Student: The target is ketohydroxyglutarate aldolase from Actinophytocola sp., possibly just one domain of it, and the binder is a nanobody.

Target: MVGQDWSRLPDQSRRSGVEHVLVSVADEALAEMSAVVDALRRAGLAVTEVLPSVGVVTGTVDSDTMPSLSAVPGVLAVEPDRGIQLPPPDSPVQ

Starting nanobody: QVQLVESGGGLVQAGGSLRLSCAASGRTDSIESMGWFRQAPGKERDIVAAIDWAGGHEYYADSVKGRFTISRDNAKNTVYLQMNSLKPEDTAVYYCNAVIYDPRTGRYTASWGQGTQVTVSS

The predicted pose of the binder on its target:
């Protein structure tokens, strides 16, 4: 990525925009939740909320970085934050 | 879903070279990226290198830049890690990783290999 002007790649769909995400932390990693959150921040997650009792971290991340959050050790899954129902992917006006 | 099999680990002298392979099978059309992580004793599992499946963009940890090269063979669903100028601090279990995307839910998950030991002796 060094020296590449990724702003000149608008058709590289996932490299633009900000995603609101929900990160699920694996049960076996809950005892080390703060370390998982720190690793998520280093991977580019701007944390909004940490729900340690249920193993959830919410926040925002660049669209091109969202997939890499799933490879942070202790992370079970990363998905769009469904608390905001955004119909554009299914909307015919899109 | 996606299964990953690593190979190529072993014992090598400092300054030597080693090539790791990771073959993916199963729902390989779901792969967004593949990469290598490593875990030394008493340390966290850290990223080494990754490659985007669609764009082919390569990422390297600072500690391996200029020494390690990640590559892929799309026909074999295989990713490689060429490790040159090896140092004792490169000693670790190396894990292959695949980032998996489910377009029905928008979920990203990871699949991991079993790991292969790399030992660099001085």
């Amino acid at each position: 990525m060094v020296g590449q002007d990724w702003s000149r790649l608008p058709d590289q769909s996932r490299r633009s925009g900000v995603e609101h995400v929900l990160v699920s932390v694996a049960d076996e990693a809950l005892a080390e939740m703060s370390a998982v959150v720190d690793a998520l921040r280093r991977a580019g997650l701007a944390v909004t909320e940490v729900l340690p009792s249920v193993g959830v971290v919410t926040g925002t991340v660049d669209s091109d970085t969202m997939p890499s959050l799933s490879a942070v050790p202790g992370v079970l899954a990363v998905e769009p934050d469904r608390g905001i129902q955004l119909p554009p992917p299914d909307s015919p006006v899109q | 879903q996606v299964q990953l099999v690593e190979s190529g680990g072993g014992l090598v002298q400092a300054g030597g070279s080693l090539r790791l392979s990771c073959a993916a099978s199963g729902r390989t059309d779901s792969i967004e990226s593949m990469g290598w992580f490593r875990q030394a004793p008493g340390k966290e599992r850290d990223i080494v290198a990754a490659i985007d499946w669609a764009g082919g963009h390569e990422y390297y940890a600072d500690s391996v830049k200029g020494r390690f090269t990640i590559s892929r063979d799309n026909a074999k669903n295989t990713v490689y890690l060429q490790m040159n100028s090896l140092k004792p601090e490169d000693t670790a279990v190396y894990y292959c990783n695949a980032v998996i995307y489910d377009p029905r839910t928008g979920r990203y998950t990871a699949s991991w290999g079993q790991g292969t030991q790399v030992t660099v002796s001085s």

What is the site like?

Tutor: It centres on the target's helical stretch from Met66 to Ala71 and its strand from Leu76 to Pro80, met mainly by the binder's CDR3 loop. Numbering is sequential along each chain. Every structure here is computed, and every outcome reflects a predicted interface rather than a measurement.

Student: The first trial is N97T+R107N, in CDR3. Asn97 grazes target Ala71, and Arg107 rests against target Ala77 and Glu79. Does the variant gain or lose affinity?

Tutor: It loses heavily in predicted affinity, so the start remains the running best. No reliable pose emerges, and neither swap can be blamed alone.

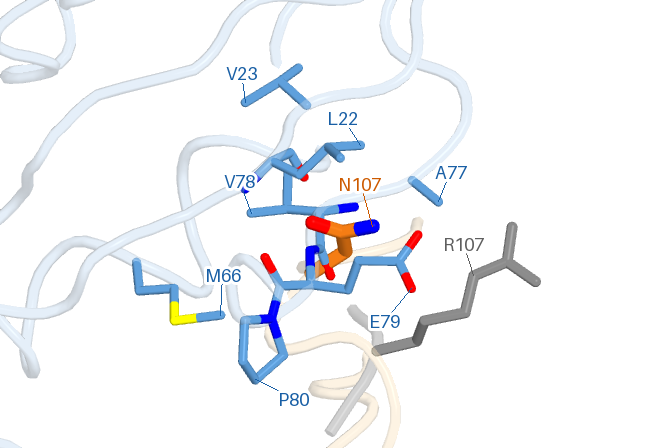
R107N overlaid on the earlier pose, with the old side chain gray, the new one orange and target residues, including Ala77 and Glu79, blue. Here and below, any dashes link polar atoms that lie close in one sampled model; only those that persist from model to model count as bonds in the text.

Student: In CDR1, Glu32 forms a salt bridge with target Arg14. Is E32W expected to keep, gain or lose binding?

Tutor: It is expected to gain, and becomes the running best. The binder shifts and Trp32 lies against target Pro67. An aromatic face on a proline ring plausibly offers more than an exposed charge pair.

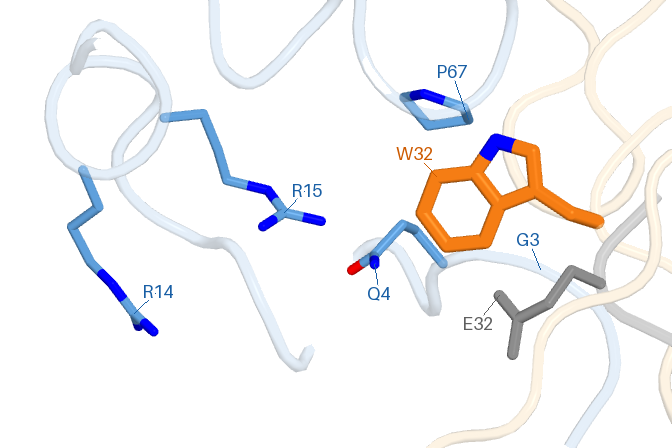
E32W with target Arg14 and Pro67.

Student: In CDR3, Tyr108 nestles against target Met66 and Pro67 and shares a backbone hydrogen bond with target Val78. Could Y108K tighten the hold?

Tutor: No, the predicted hold is far looser, with no dependable pose. Lysine probably cannot replace a broad ring on that nonpolar patch.

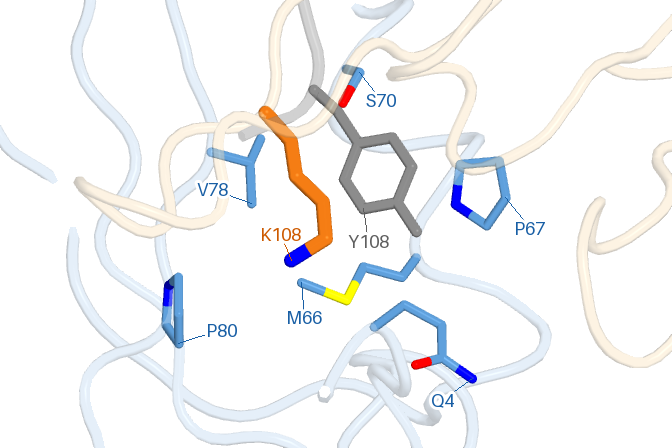
Y108K with target Met66, Pro67 and Val78.

Student: Ile31 in CDR1 has no lasting contact, while Thr109 in CDR3 touches target Ala77. Does I31T+T109N gain or lose affinity?

Tutor: It loses predicted affinity and is dropped. Thr31 reaches target Trp6 and Leu9, and Asn109 still meets Ala77. However, the pose moves, breaking a salt bridge that the running best makes from Arg107 to target Glu79. Added contacts need not mean improvement.

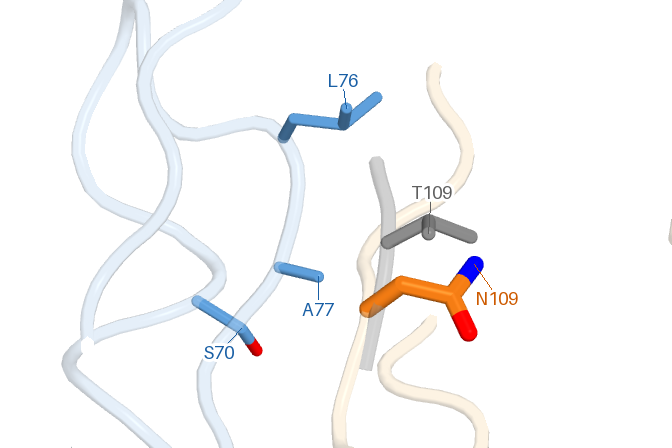
T109N with target Ser70, Leu76 and Ala77.

Student: E58T+T109N repeats the swap beside target Ala77 and changes Glu58, a CDR2 residue without a steady partner. What is expected for binding?

Tutor: Predicted binding stays about level, and the running best stands. Thr58 finds no partner, Asn109 keeps Ala77, and the pose moves, losing the same salt bridge. That points toward I31T in the previous loss, though neither trial isolates it.

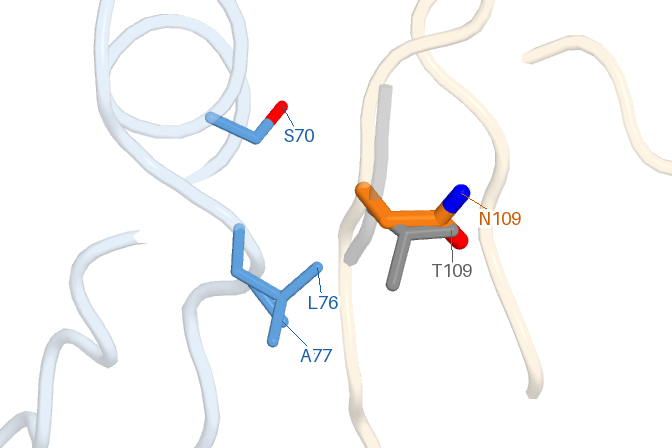
T109N beside target Leu76 and Ala77.

Student: In CDR3, Val99 contacts target Pro67, while Ile100 has no consistent contact. Could V99I+I100L give a tighter hold?

Tutor: Yes, the modelled hold is tighter, and both swaps carry forward. Ile99 stays on Pro67 in an adjusted pose, and Leu100 remains unengaged. The extra carbon at 99 may improve the fit, but the credit belongs to the pair.

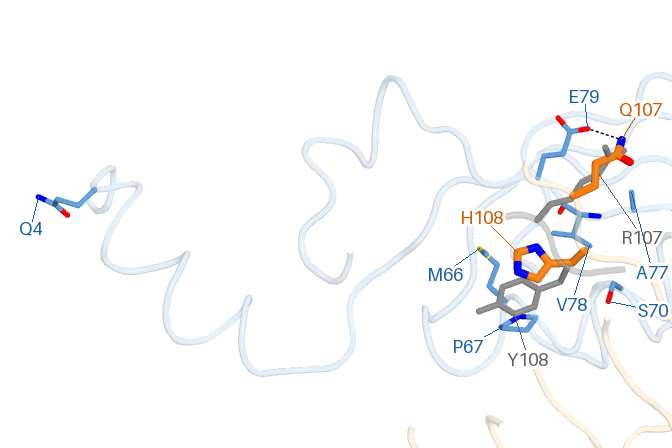
V99I+I100L is the subject of a separate view; this one shows R107Q+Y108H with target Met66, Pro67 and Glu79.

Student: Just before that pair comes R107Q+Y108H, made on the E32W design. It replaces the arginine touching target Ala77 and bridging to Glu79, and the tyrosine on target Met66 and Pro67. Does affinity rise or fall?

Tutor: Predicted affinity falls sharply against the E32W design, with no trustworthy pose, perhaps because two neighbouring contacts weaken together. It is discarded, so the running best from here carries E32W+V99I+I100L.

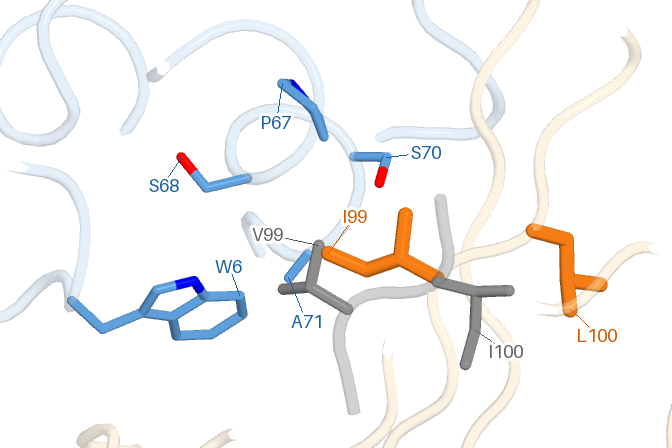
V99I+I100L with target Pro67, Ser70 and Ala71.

Student: Asn97 skims target Ala71, and Gly106 in CDR3 brushes target Met66 and Val78 through Pro80. Should N97R+G106S keep, gain or lose binding?

Tutor: A large loss is predicted, without a settled pose. Both swaps add bulk close to the target, so crowding is possible.

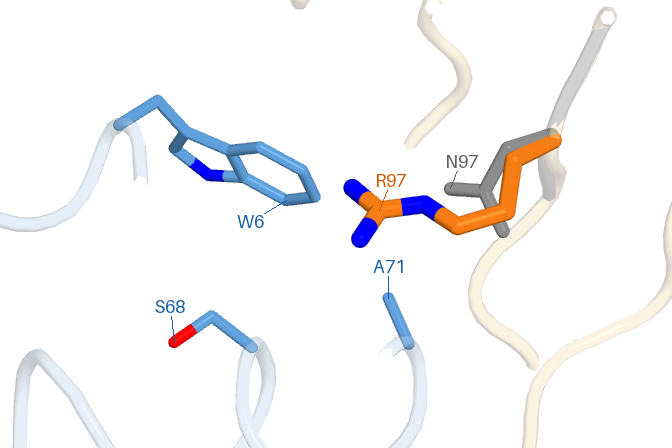
N97R overlaid on the earlier pose, with target Trp6, Ser68 and Ala71.

Student: Could N97H alone, at that light contact with target Ala71, tighten the hold?

Tutor: No, the computed hold is much looser, and placement becomes uncertain. So faint a contact hardly explains this; Asn97 may help shape the base of CDR3.

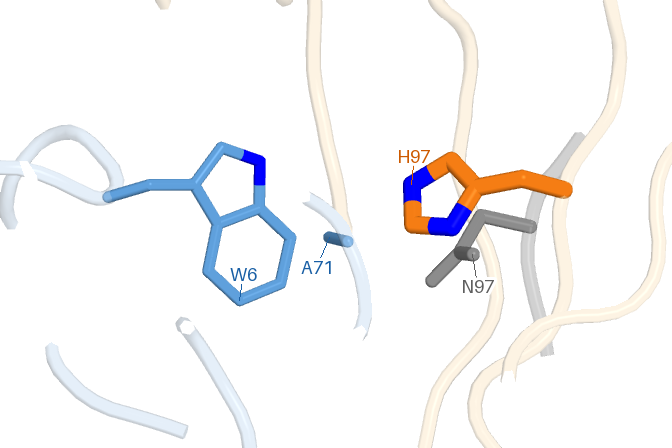
N97H with target Trp6 and Ala71.

Student: Gly106 skirts the target strand, and Ala110 in CDR3 just reaches target Ser70 and Ala71. Tell me whether G106S+A110I gains or loses affinity.

Tutor: It loses a great deal in the prediction. Ser106 presses on target Pro80 and Ile110 on Ser70 and Ala71, but two framework contacts vanish: Glu44's salt bridge to target Arg42, and Trp112 against Ala71. The added bulk may prop the framework away.

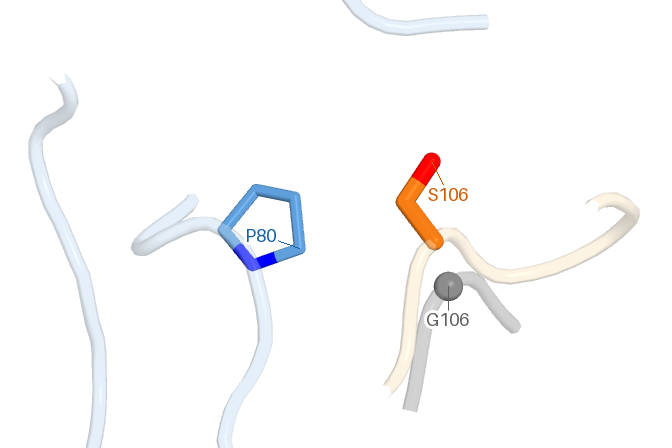
G106S with target Pro80.

Student: Tyr59 in CDR2 now leans on target Trp6, and Tyr108 on target Met66 and Pro67. How is Y59L+Y108V expected to bind?

Tutor: Far more weakly, by prediction, with no convincing pose. Removing two aromatic rings probably sacrifices too much contact surface.

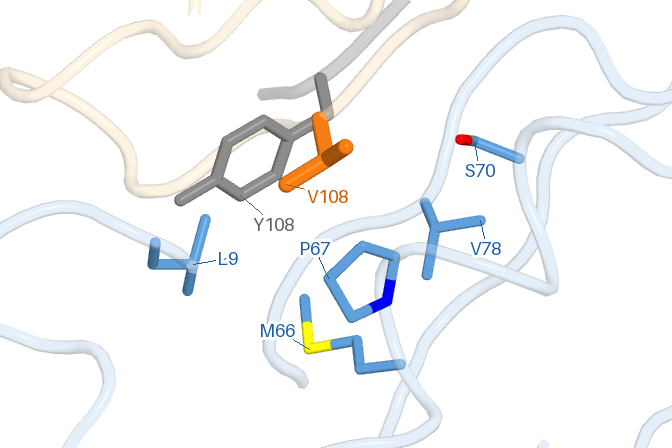
Y108V with target Met66, Pro67 and Val78.

Student: Could Y108I alone grip that Met66 and Pro67 patch more tightly?

Tutor: No, the modelled grip is far looser. Ile108 retains both contacts and the backbone bond to target Val78, and adds target Ser70, but the binder moves and Ile99 leaves Pro67. Being hydrophobic seems insufficient without tyrosine's shape.

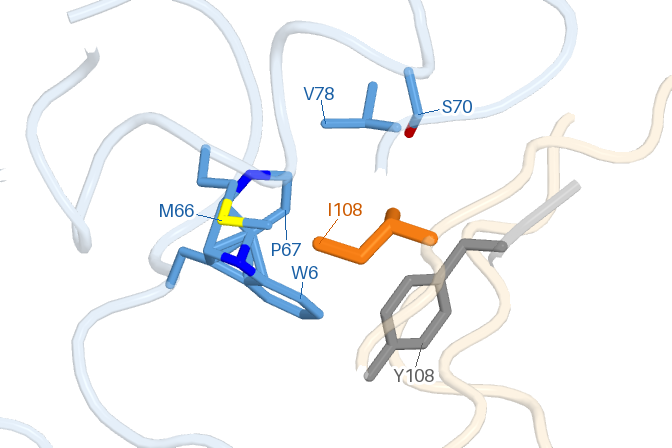
Y108I with target Met66, Pro67 and Ser70.

Student: Tyr101 in CDR3 has no stable contact, and Ala110 only grazes target Ser70 and Ala71. Does Y101R+A110S gain or lose affinity?

Tutor: It gains predicted affinity and becomes the running best. The pose adjusts, and Ser110 hydrogen bonds to both the backbone and side chain of Ser70. Arg101 has no steady partner, so the serine is the likelier contributor, though this pair cannot establish that.

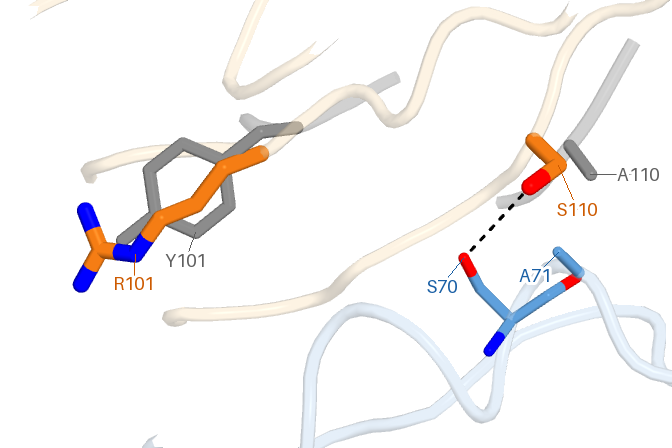
Y101R+A110S with target Ser70 and Ala71.

Student: Arg107 lies along target Ala77 and Glu79. Should R107F keep, gain or lose binding?

Tutor: It is expected to lose badly. Phe107 touches Glu79 but gives up Ala77. A flexible, positive side chain probably suits this acidic spot better than a rigid ring.

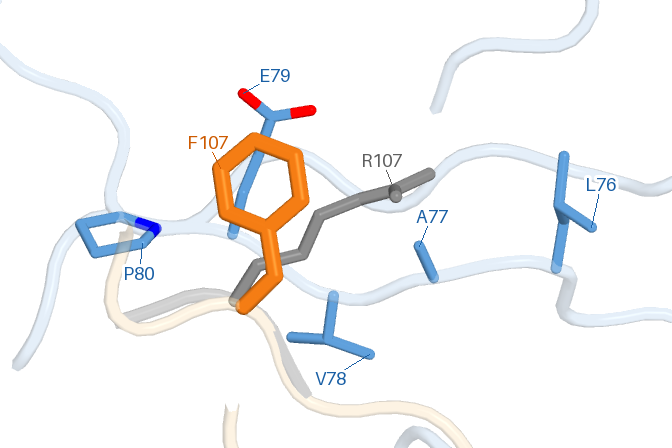
R107F with target Ala77 and Glu79.

Student: Ser110 hydrogen bonds to target Ser70. Could S110G tighten the hold?

Tutor: No, the predicted hold loosens. The pose shifts, and Gly110 merely brushes target Ser70 and Leu76. This single swap supports a role for the hydroxyl, although glycine's flexibility could also matter.

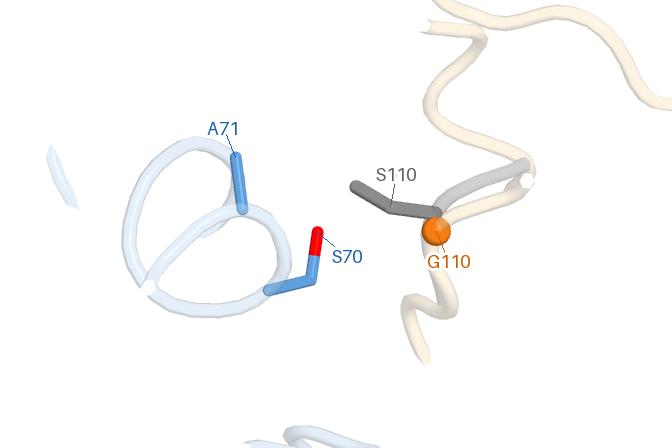
S110G with target Ser70 and Ala71.

Student: Thr105 in CDR3 makes a backbone hydrogen bond to target Arg82, and Tyr108 covers target Met66 and Pro67. Does T105F+Y108R gain or lose affinity?

Tutor: Computed affinity drops steeply, leaving no reliable pose. Losing the tyrosine could suffice, so the effect of Phe105 is unknown.

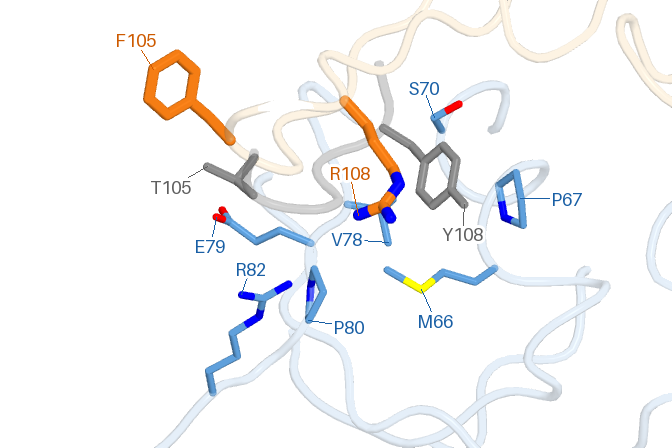
T105F+Y108R overlaid on the earlier pose, with target Met66, Pro67 and Arg82.

Student: G106Y+Y108L changes the glycine skimming the target strand and that same tyrosine. Is binding expected to be kept, gained or lost?

Tutor: A severe loss is expected, with no clear placement. A ring at 106 apparently cannot make up for the one removed at 108, and may crowd the strand.

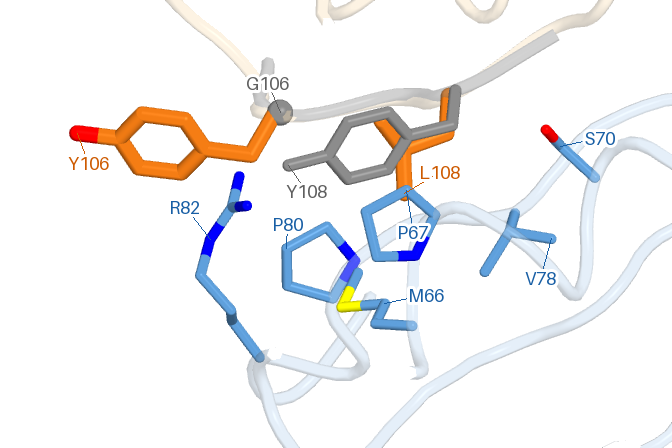
G106Y+Y108L with target Met66, Pro67 and Pro80.

Student: Which design is best overall?

Tutor: The one carrying E32W+V99I+I100L+Y101R+A110S. It is predicted to bind far better than the start, with a confidently modelled interface.

Its sequence: QVQLVESGGGLVQAGGSLRLSCAASGRTDSIWSMGWFRQAPGKERDIVAAIDWAGGHEYYADSVKGRFTISRDNAKNTVYLQMNSLKPEDTAVYYCNAILRDPRTGRYTSSWGQGTQVTVSS

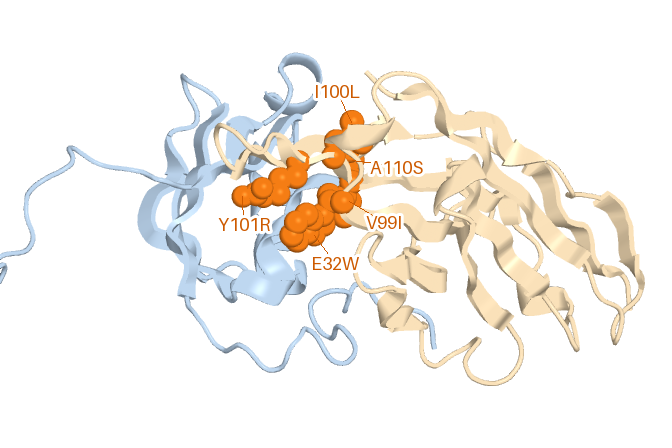
The final complex, with the target pale blue, the binder pale orange and side chains that differ from the start as orange spheres.

Student: What does this target want from a binder?

Tutor: The predictions favor aromatic and aliphatic side chains around target Pro67: Trp32, Ile99 and especially Tyr108, whose backbone also pairs with target Val78. They favor a long, positive Arg107 beside target Glu79 and a small hydroxyl at 110 for target Ser70.

Around that core, Thr105 meets target Arg82, Thr109 meets target Ala77, Phe37 and Trp112 cover target Ala71, and acidic Glu44 pairs with target Arg42. Ile47 and Tyr59 rest on target Trp6 and Leu9, respectively.

The predictions argue against replacing Tyr108, Arg107 or Asn97 and, less directly, against adding bulk at 106 or a large side chain at 110.